Side-chain replacements in a minibinder against a PemK/MazF family toxin

The target was a type II toxin-antitoxin system PemK/MazF family toxin.

Target sequence: MAERGRLYLWPRNRSLGDSKARPVLVIAPDVATRHSRRWVVLPLSTEQRLGSNPLAYMLEPSPSNGLRQTSFVMTWLPTAVHADQLQGPLGRLAAGELKAITAAVIQSLDLHCQEPWQPNGDQR

Starting binder sequence: MTLAEEARRRGRGARDSPRKAMNLVLYFLGFKELLNDKELREIALEALRVVEGSEEFASETAGRIIRTLRREVERHAQ

Structure prediction before any mutation:
């Protein structure tokens, strides 16, 4: 039962200043979700201004994802949540969307950056 | 639907939507192996032109993402 790629409602999202439920996308891999109740998720928002943010991946509502409005995945805000707080699931993303969102996380966190340092020995 | 068929479908929707074109740019960054196909490289380049021609995606962040995919397209064309 893979949790990665599922959407849930996160009703108490105080770290984002919300007083209302917000959809979240589970990005934690199966090894993390099977052995920990702390899961890394990406929050979604319906704010119209996010349409021009290249890292706010747009999702349109579909029966498979359970969204009711055009939503944007905020890929720069990976957030640890306690899984017992999540309600749902609302649905699941298609593999292509999940891969595109993963690429956006890599861009948001600059994970392609090659560090210029050398470990051990010859470092200053 | 195959990954290539999905890319073609997204390409058709992206021609008149910079937002969808940016999603397609990210799709190709997630599936770089698709860029081994010349037709799919042309679809990726068209998505880049739509994003580059838009007012929505003029930021430095958008520019970095655009340059990243353009480099991948060039690498796969060799």
């Amino acid at each position: 039962m893979a949790e990665r790629g599922r959407l849930y409602l996160w009703p108490r999202n105080r770290s984002l200043g919300d007083s209302k439920a917000r959809p979240v996308l589970v990005i934690a891999p199966d090894v993390a979700t099977r052995h920990s109740r702390r899961w890394v998720v990406l929050p979604l928002s319906t704010e119209q201004r996010l349409g021009s943010n290249p890292l706010a991946y747009m999702l349109e509502p579909s029966p498979s994802n359970g969204l009711r409005q055009t939503s944007f995945v905020m890929t720069w805000l990976p957030t640890a949540v306690h899984a017992d707080q999540l309600q749902g699931p609302l649905g699941r993303l298609a593999a292509g969307e999940l891969k595109a969102i993963t690429a956006a996380v890599i861009q948001s966190l600059d994970l392609h950056c090659q560090e210029p340092w050398q470990p051990n020995g010859d470092q200053r | 639907m195959t990954l290539a068929e999905e890319a073609r479908r997204r390409g058709r929707g992206a021609r008149d939507s910079p937002r969808k074109a940016m999603n397609l740019v990210l799709y190709f960054l997630g599936f770089k192996e698709l860029l081994n196909d010349k037709e799919l490289r042309e679809i990726a380049l068209e998505a880049l032109r739509v994003v580059e021609g838009s007012e929505e995606f003029a930021s430095e962040t958008a520019g970095r993402i655009i340059r990243t995919l353009r480099r991948e397209v060039e690498r796969h064309a060799q």

All structures and binding changes described here were predicted by computer, and none was measured in the laboratory.

1. The first mutant carried Gly30Glu, and its predicted binding was far worse than that of the starting design, which remained the template. In binder helix 2, Gly30 had only grazed target Lys99 and Ala103. With glutamate there, the binder could not be placed reliably on the target. The nearby lysine might have seemed a good partner for an acid, but the site probably lacked room for the side chain.

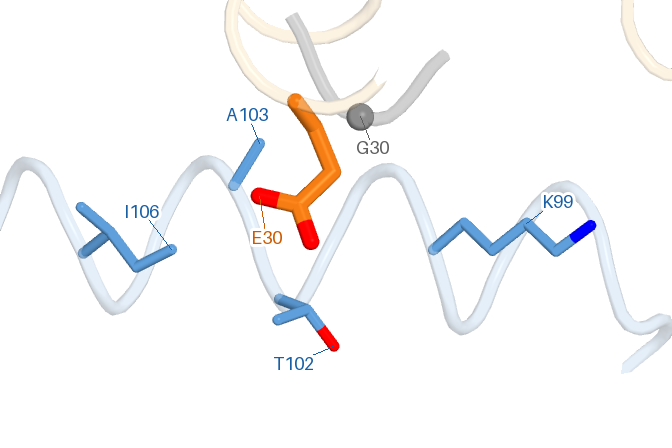
Gly30Glu near target Lys99 and Ala103, with the old residue in gray, the new one in orange and target residues in blue. These views use one predicted model apiece and draw its polar contacts as dashes; only those that persist from model to model count as bonds in the text.

2. The predicted affinity of the Ile65His mutant came out far behind the template's. In binder helix 5, Ile65 had rested against target Pro54, Leu55 and Gln107, which histidine hardly reached. Binder Arg64 also lost a hydrogen bond to target Gln107, although binder Tyr27 gained contact with target Ala100. In this setting, a flat polar ring seemed a poor substitute for a branched hydrocarbon.

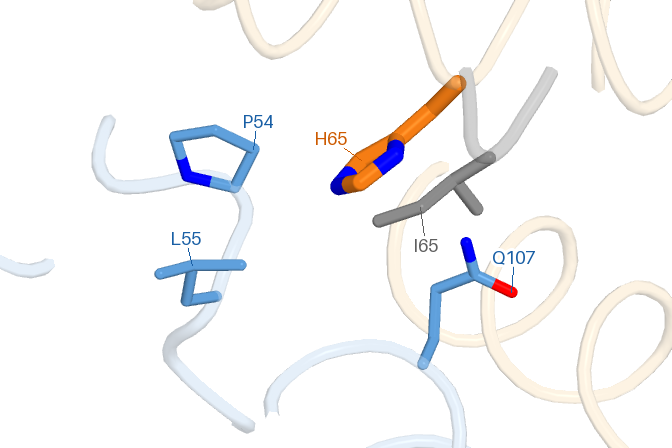
Ile65His beside target Pro54, Leu55 and Gln107.

3. The consequence of Asn23Val with Phe57Leu was greatly weakened binding in the prediction. Asn23, in binder helix 2, had lain against target Tyr57 and hydrogen-bonded to the backbone of target Met58, while the binder's loop residue Phe57 had covered target Ser52 and Pro54. No dependable complex emerged for the mutant. Valine's side chain could not form that bond, and leucine offered less surface, so either or both may have been responsible.

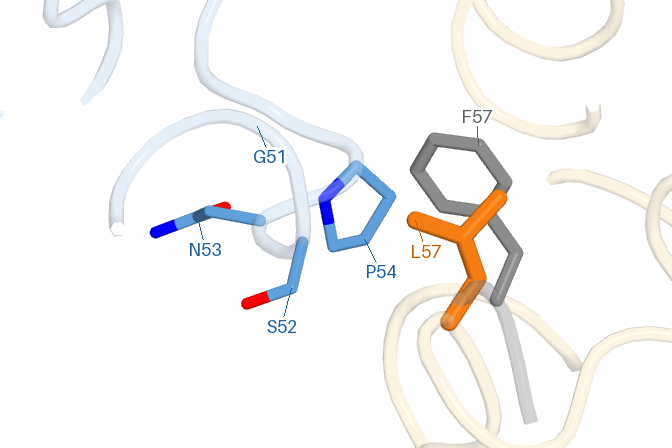
Phe57Leu beside target Gly51, Ser52, Asn53 and Pro54.

4. With Gly13Glu, the binder was predicted to hold the target more tightly, and this mutant became the template. Neither residue at this helix 1 position made lasting contact with the target, and binder Leu26 lost its contact with target Tyr57, so the contacts did not explain the gain. Glutamate generally favors a helix more than glycine does and may have steadied the binder's fold.

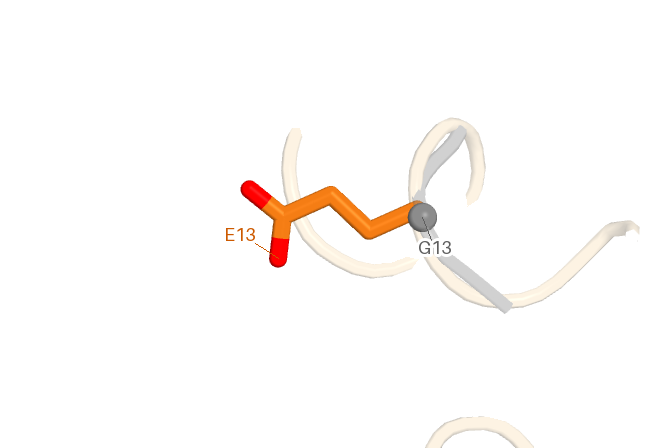
Gly13Glu, with no target residue near enough to be drawn.

5. For Arg19Ile, the computed verdict was much weaker binding than the template's. From binder helix 2, Arg19 had hydrogen-bonded to the target backbone at Gly51, Asn53 and Ala56 while leaning on target Gly51 and Met58. The mutant had no convincing bound arrangement. Arginine's long reach and hydrogen-bond donors probably suited this stretch of backbone, and isoleucine's side chain supplied neither.

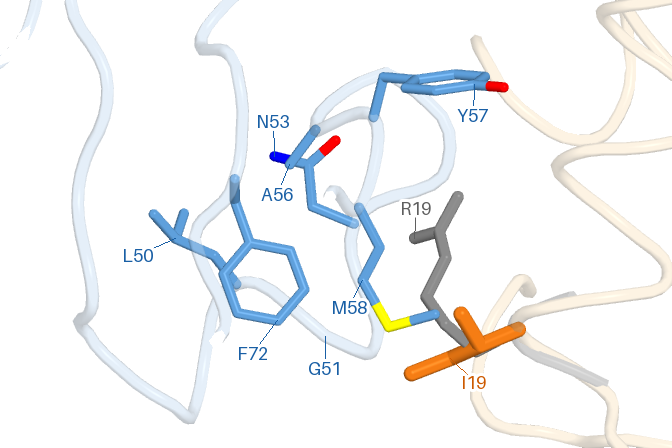
Arg19Ile, laid onto the earlier design's pose, near target Gly51, Asn53, Ala56 and Met58.

6. The next replacement was Thr68Ser, and predicted binding worsened. Both side chains, in binder helix 5, merely brushed target Gln107, and binder Leu26 regained contact with target Tyr57. These contacts offered no clear reason for the decline, and the template kept its threonine.

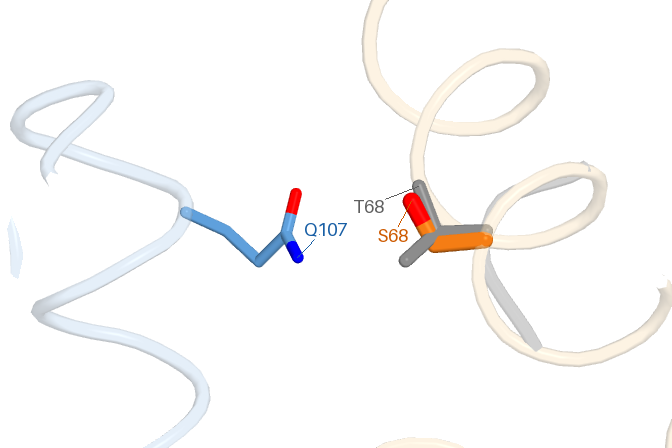
Thr68Ser near target Gln107.

7. Set against the template, the Ile65Met mutant fell far behind in computed affinity. Methionine met target Pro54, Leu55 and Gln107 just as isoleucine had, and binder Phe57 added contact with target Asn53, so no missing contact accounted for the loss. Perhaps the stiffer, branched isoleucine fitted this version of the interface better than either flexible methionine or the earlier histidine.

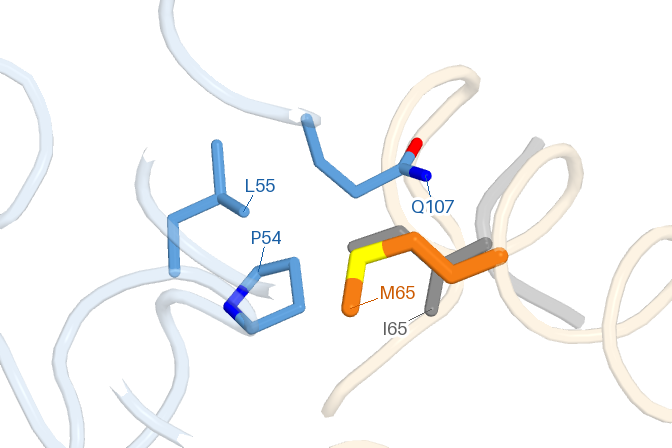
Ile65Met beside target Pro54, Leu55 and Gln107.

8. Combining Leu26Trp with Ile65His greatly strengthened predicted binding, and both replacements entered the template. Leu26, in binder helix 2, had rested only on target Ala104. Tryptophan spread across target Leu55, Tyr57, Ala100, Ala103, Ala104 and Gln107 and hydrogen-bonded to the backbone of target Pro54. His65 kept only target Pro54 among isoleucine's partners. Elsewhere on the binder, Arg19, Asn23 and Phe57 gained contacts, while Thr61 and Arg64 lost some. Since Ile65His alone had hurt an earlier template, the broad indole lying over small alanines was the likelier source of the gain, though Leu26Trp was never tested alone.

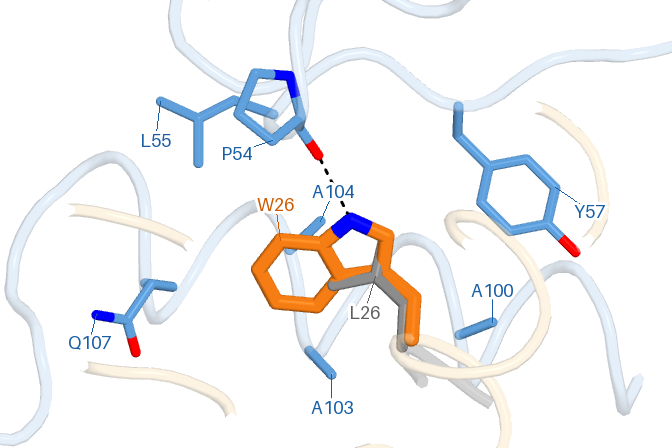
Leu26Trp among target Pro54, Leu55, Tyr57, Ala100, Ala103, Ala104 and Gln107.

9. With Phe31Asn, the modelled binder gripped the target more tightly, and the replacement was carried forward. In a binder loop, Phe31 had lain against target Gly96 and Lys99. Asparagine kept the lysine contact and hydrogen-bonded to the backbone of that glycine, while binder Tyr27 gained contact with target Ala100. A small amide apparently suited this end of the target helix better than a hydrophobic ring.

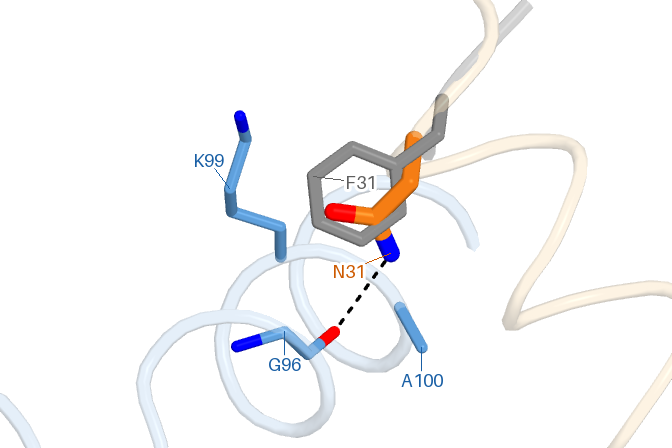
Phe31Asn beside target Gly96, Lys99 and Ala100.

10. The prediction for Gly30Tyr was a sharp weakening relative to the template. Binder Gly30 had sat just within reach of target Lys99, Ala100 and Ala103, and with tyrosine no trustworthy complex was obtained. An acid and an aromatic ring had now failed alike, which pointed to size more than charge as the difficulty.

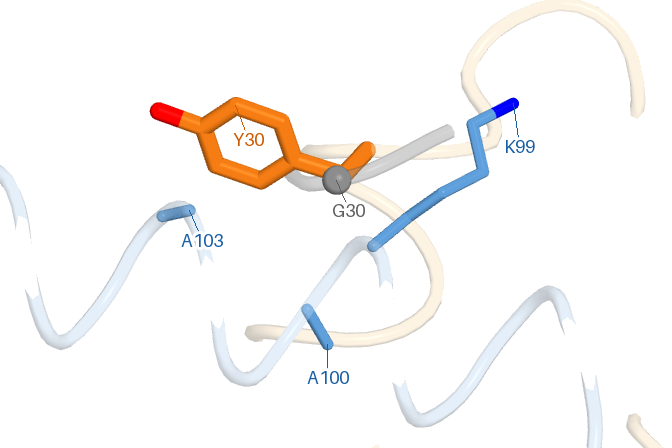
Gly30Tyr near target Lys99, Ala100 and Ala103.

11. Arg71Ala came next, and predicted binding held about level. Neither arginine nor alanine at this position in binder helix 5 engaged the target consistently, so the long, charged side chain seemed dispensable for the interface. With no gain, the template stayed as it was.

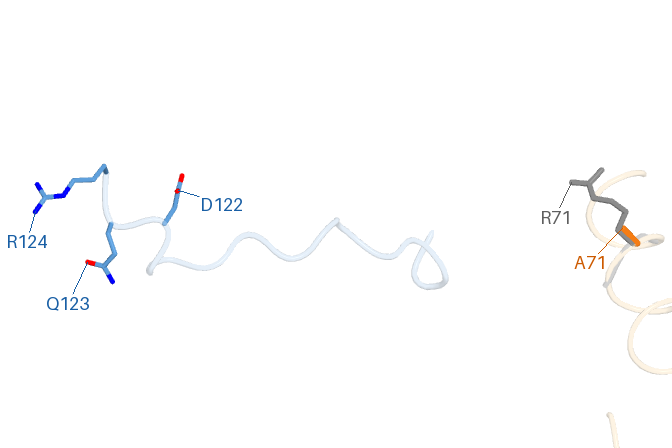
Arg71Ala with target Asp122, Gln123 and Arg124.

12. The expected affinity of the mutant bearing Tyr27Met and His65Ile came out roughly even with the template's, and neither replacement was kept. Tyr27, in binder helix 2, had contacted target Gly96, Glu97 and Ala100, whereas methionine only skimmed the alanine. His65 had touched target Pro54 and Leu55 in this template, and isoleucine retained just the proline. New contacts from binder Leu3, Glu56 and Thr61 may have offset these losses and that between binder Trp26 and target Ala100. The two replacements could also have masked each other's effects.

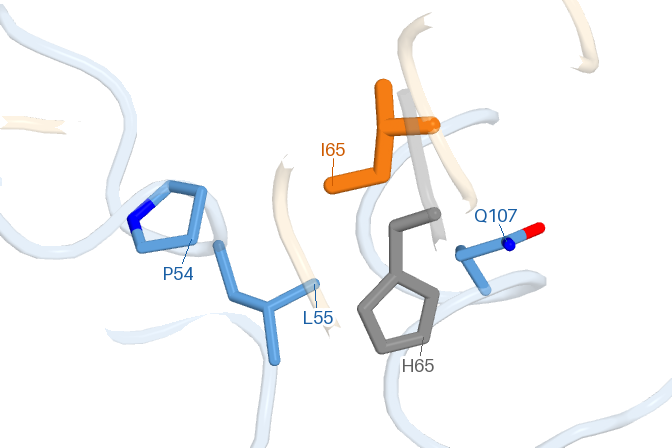
His65Ile, with the old binder laid onto the new pose, beside target Pro54, Leu55 and Gln107.

13. With Thr61Ile, the binder was predicted to bind about as tightly as before. Thr61, in binder helix 5, had lost its contacts with target Pro54 and Leu55 in mutant 8, and the more hydrophobic isoleucine established no lasting contact either. Threonine stayed in the template.

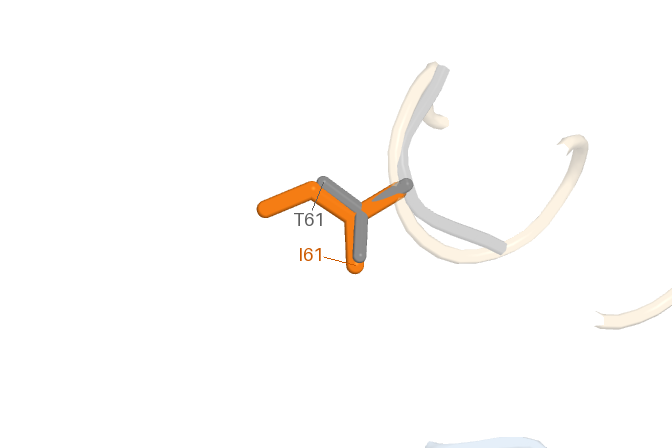
Thr61Ile, with no target residue close enough to appear.

14. For Ala62Ile together with Leu69Ile, both in binder helix 5, the computed result was weaker binding than the template's. Position 62 touched target Pro54 before and after, but position 69 lost its hold on target Gln107. Binder His65 also parted from target Pro54, although binder Trp26 and Glu56 gained contacts. Crowding near the proline or the lost glutamine contact could have been to blame, and the pair did not distinguish them.

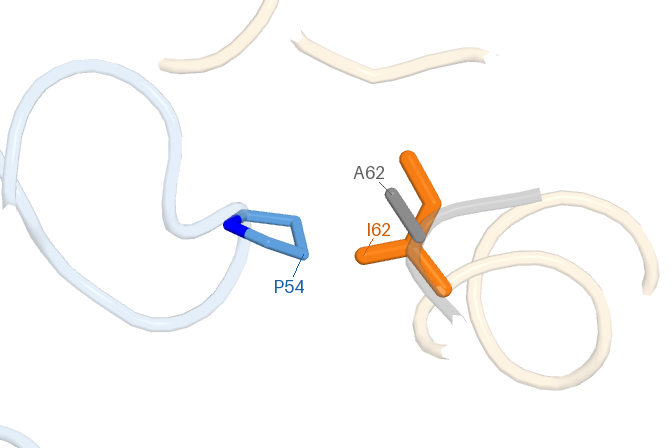
Ala62Ile beside target Pro54.

15. The following mutant joined Arg19Phe to Asn31Trp, and predicted binding worsened greatly. Binder Arg19 had bonded to the target backbone at Gly51, Asn53 and Ala56, and binder Asn31 to the backbone at Gly96. With bulky rings at both positions, the binder's placement became uncertain. The result agreed with the need for arginine suggested by Arg19Ile, but Asn31Trp may have contributed too.

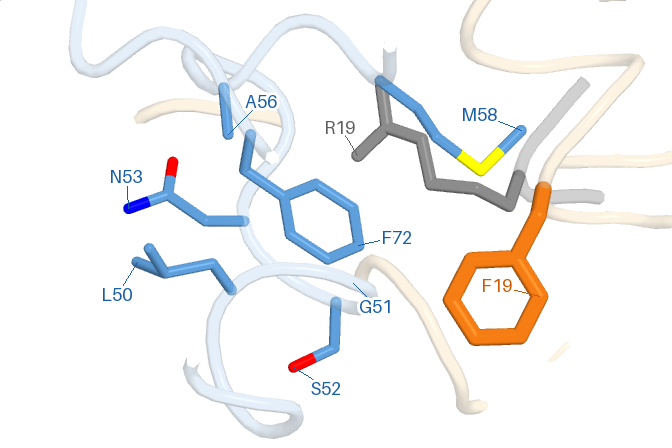
Arg19Phe, laid onto the earlier design's pose, near target Gly51, Asn53, Ala56, Met58 and Phe72.

16. In modelled affinity, the mutant with Lys20Arg and Trp26Phe stood about level with the template and was not adopted. In binder helix 2, position 20 exchanged contact with target Met58 for a salt bridge to target Glu60. Phenylalanine still covered target Tyr57, Ala100, Ala104 and Gln107, but gave up target Leu55, Ala103 and the hydrogen bond to Pro54. Smaller contacts shifted in both directions elsewhere. Either a smaller aromatic ring was largely sufficient, or gains such as the salt bridge made up the difference.

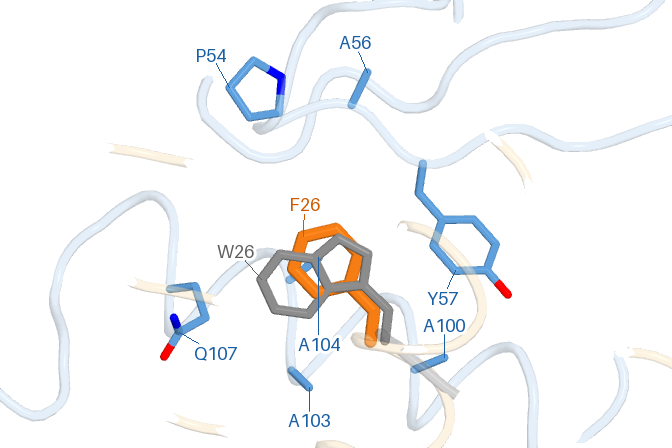
Trp26Phe among target Pro54, Tyr57, Ala100, Ala103, Ala104 and Gln107.

17. Met22Phe left predicted binding essentially preserved, and the template was unchanged. Both side chains, in binder helix 2, lay against target Pro54. Among the accompanying shifts, binder Glu33 formed a salt bridge with target Lys99, but binder Glu13 approached the like-charged target Glu60, and binder Arg19, Phe57 and His65 shed contacts. The gains and losses may have roughly cancelled.

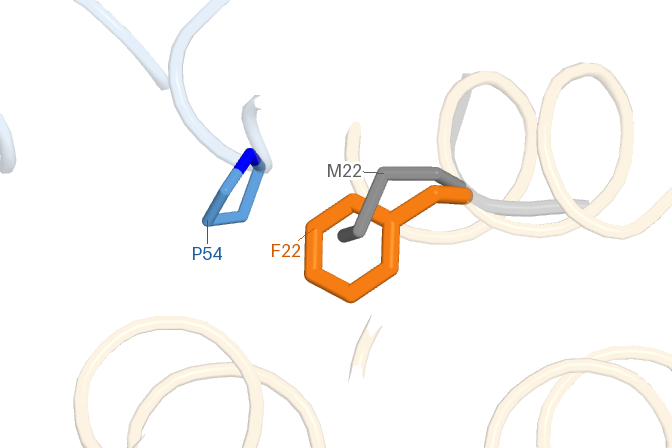
Met22Phe beside target Pro54.

18. With Gly30Glu, now made in the current template, the binder was predicted to bind far less tightly. Glycine had lightly touched target Lys99, Ala100 and Ala103, and glutamate again left no credible bound structure. The improvements made elsewhere had apparently created no room at this position.

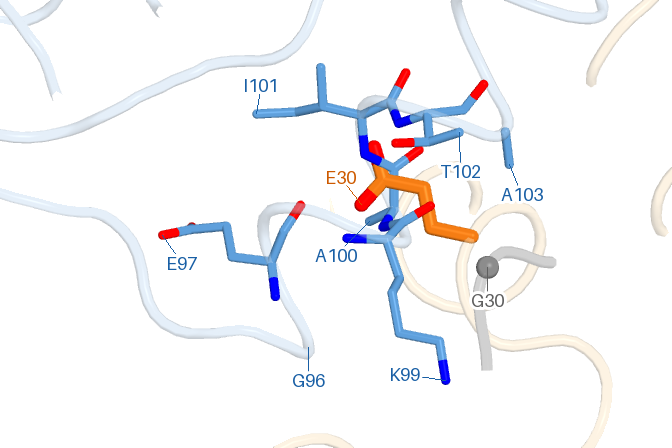
Gly30Glu, laid onto the earlier design's pose, near target Lys99, Ala100 and Ala103.

The best design overall was mutant 9, which carried Gly13Glu, Leu26Trp, Phe31Asn and Ile65His. Its predicted binding was far better than the starting design's, and its interface was modelled with confidence.

Final binder sequence: MTLAEEARRRGREARDSPRKAMNLVWYFLGNKELLNDKELREIALEALRVVEGSEEFASETAGRHIRTLRREVERHAQ

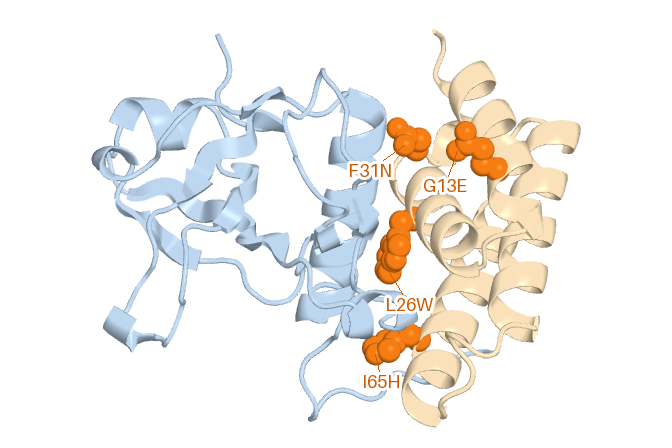
The whole final complex, with the target in pale blue, the binder in pale orange and the side chains that differ from the start as orange spheres.

Taken together, the predictions favored an interface carried mainly by binder helix 2. They favored arginine at position 19, reaching the backbone of target Gly51, Asn53 and Ala56, and a large aromatic side chain at position 26, covering the patch around target Tyr57, Ala100 and Ala104. Tryptophan served there, as did phenylalanine when paired with Lys20Arg. At binder position 31 they preferred asparagine, bonded to the target backbone, over phenylalanine, and at position 13 glutamate over glycine, despite its lack of steady contact.

The predictions also supported keeping binder Asn23 with Phe57, and Ala62 with Leu69, although these were changed only in pairs. Binder position 65 seemed to depend on its surroundings: isoleucine was strongly preferred alongside Leu26, whereas histidine was acceptable alongside Trp26. Positions 22, 61 and 71 tolerated the replacements tried. The changes to avoid, on this computed evidence, were adding bulk at binder Gly30, exchanging Arg19 for a hydrophobic residue and, less severely, trimming Thr68 to serine.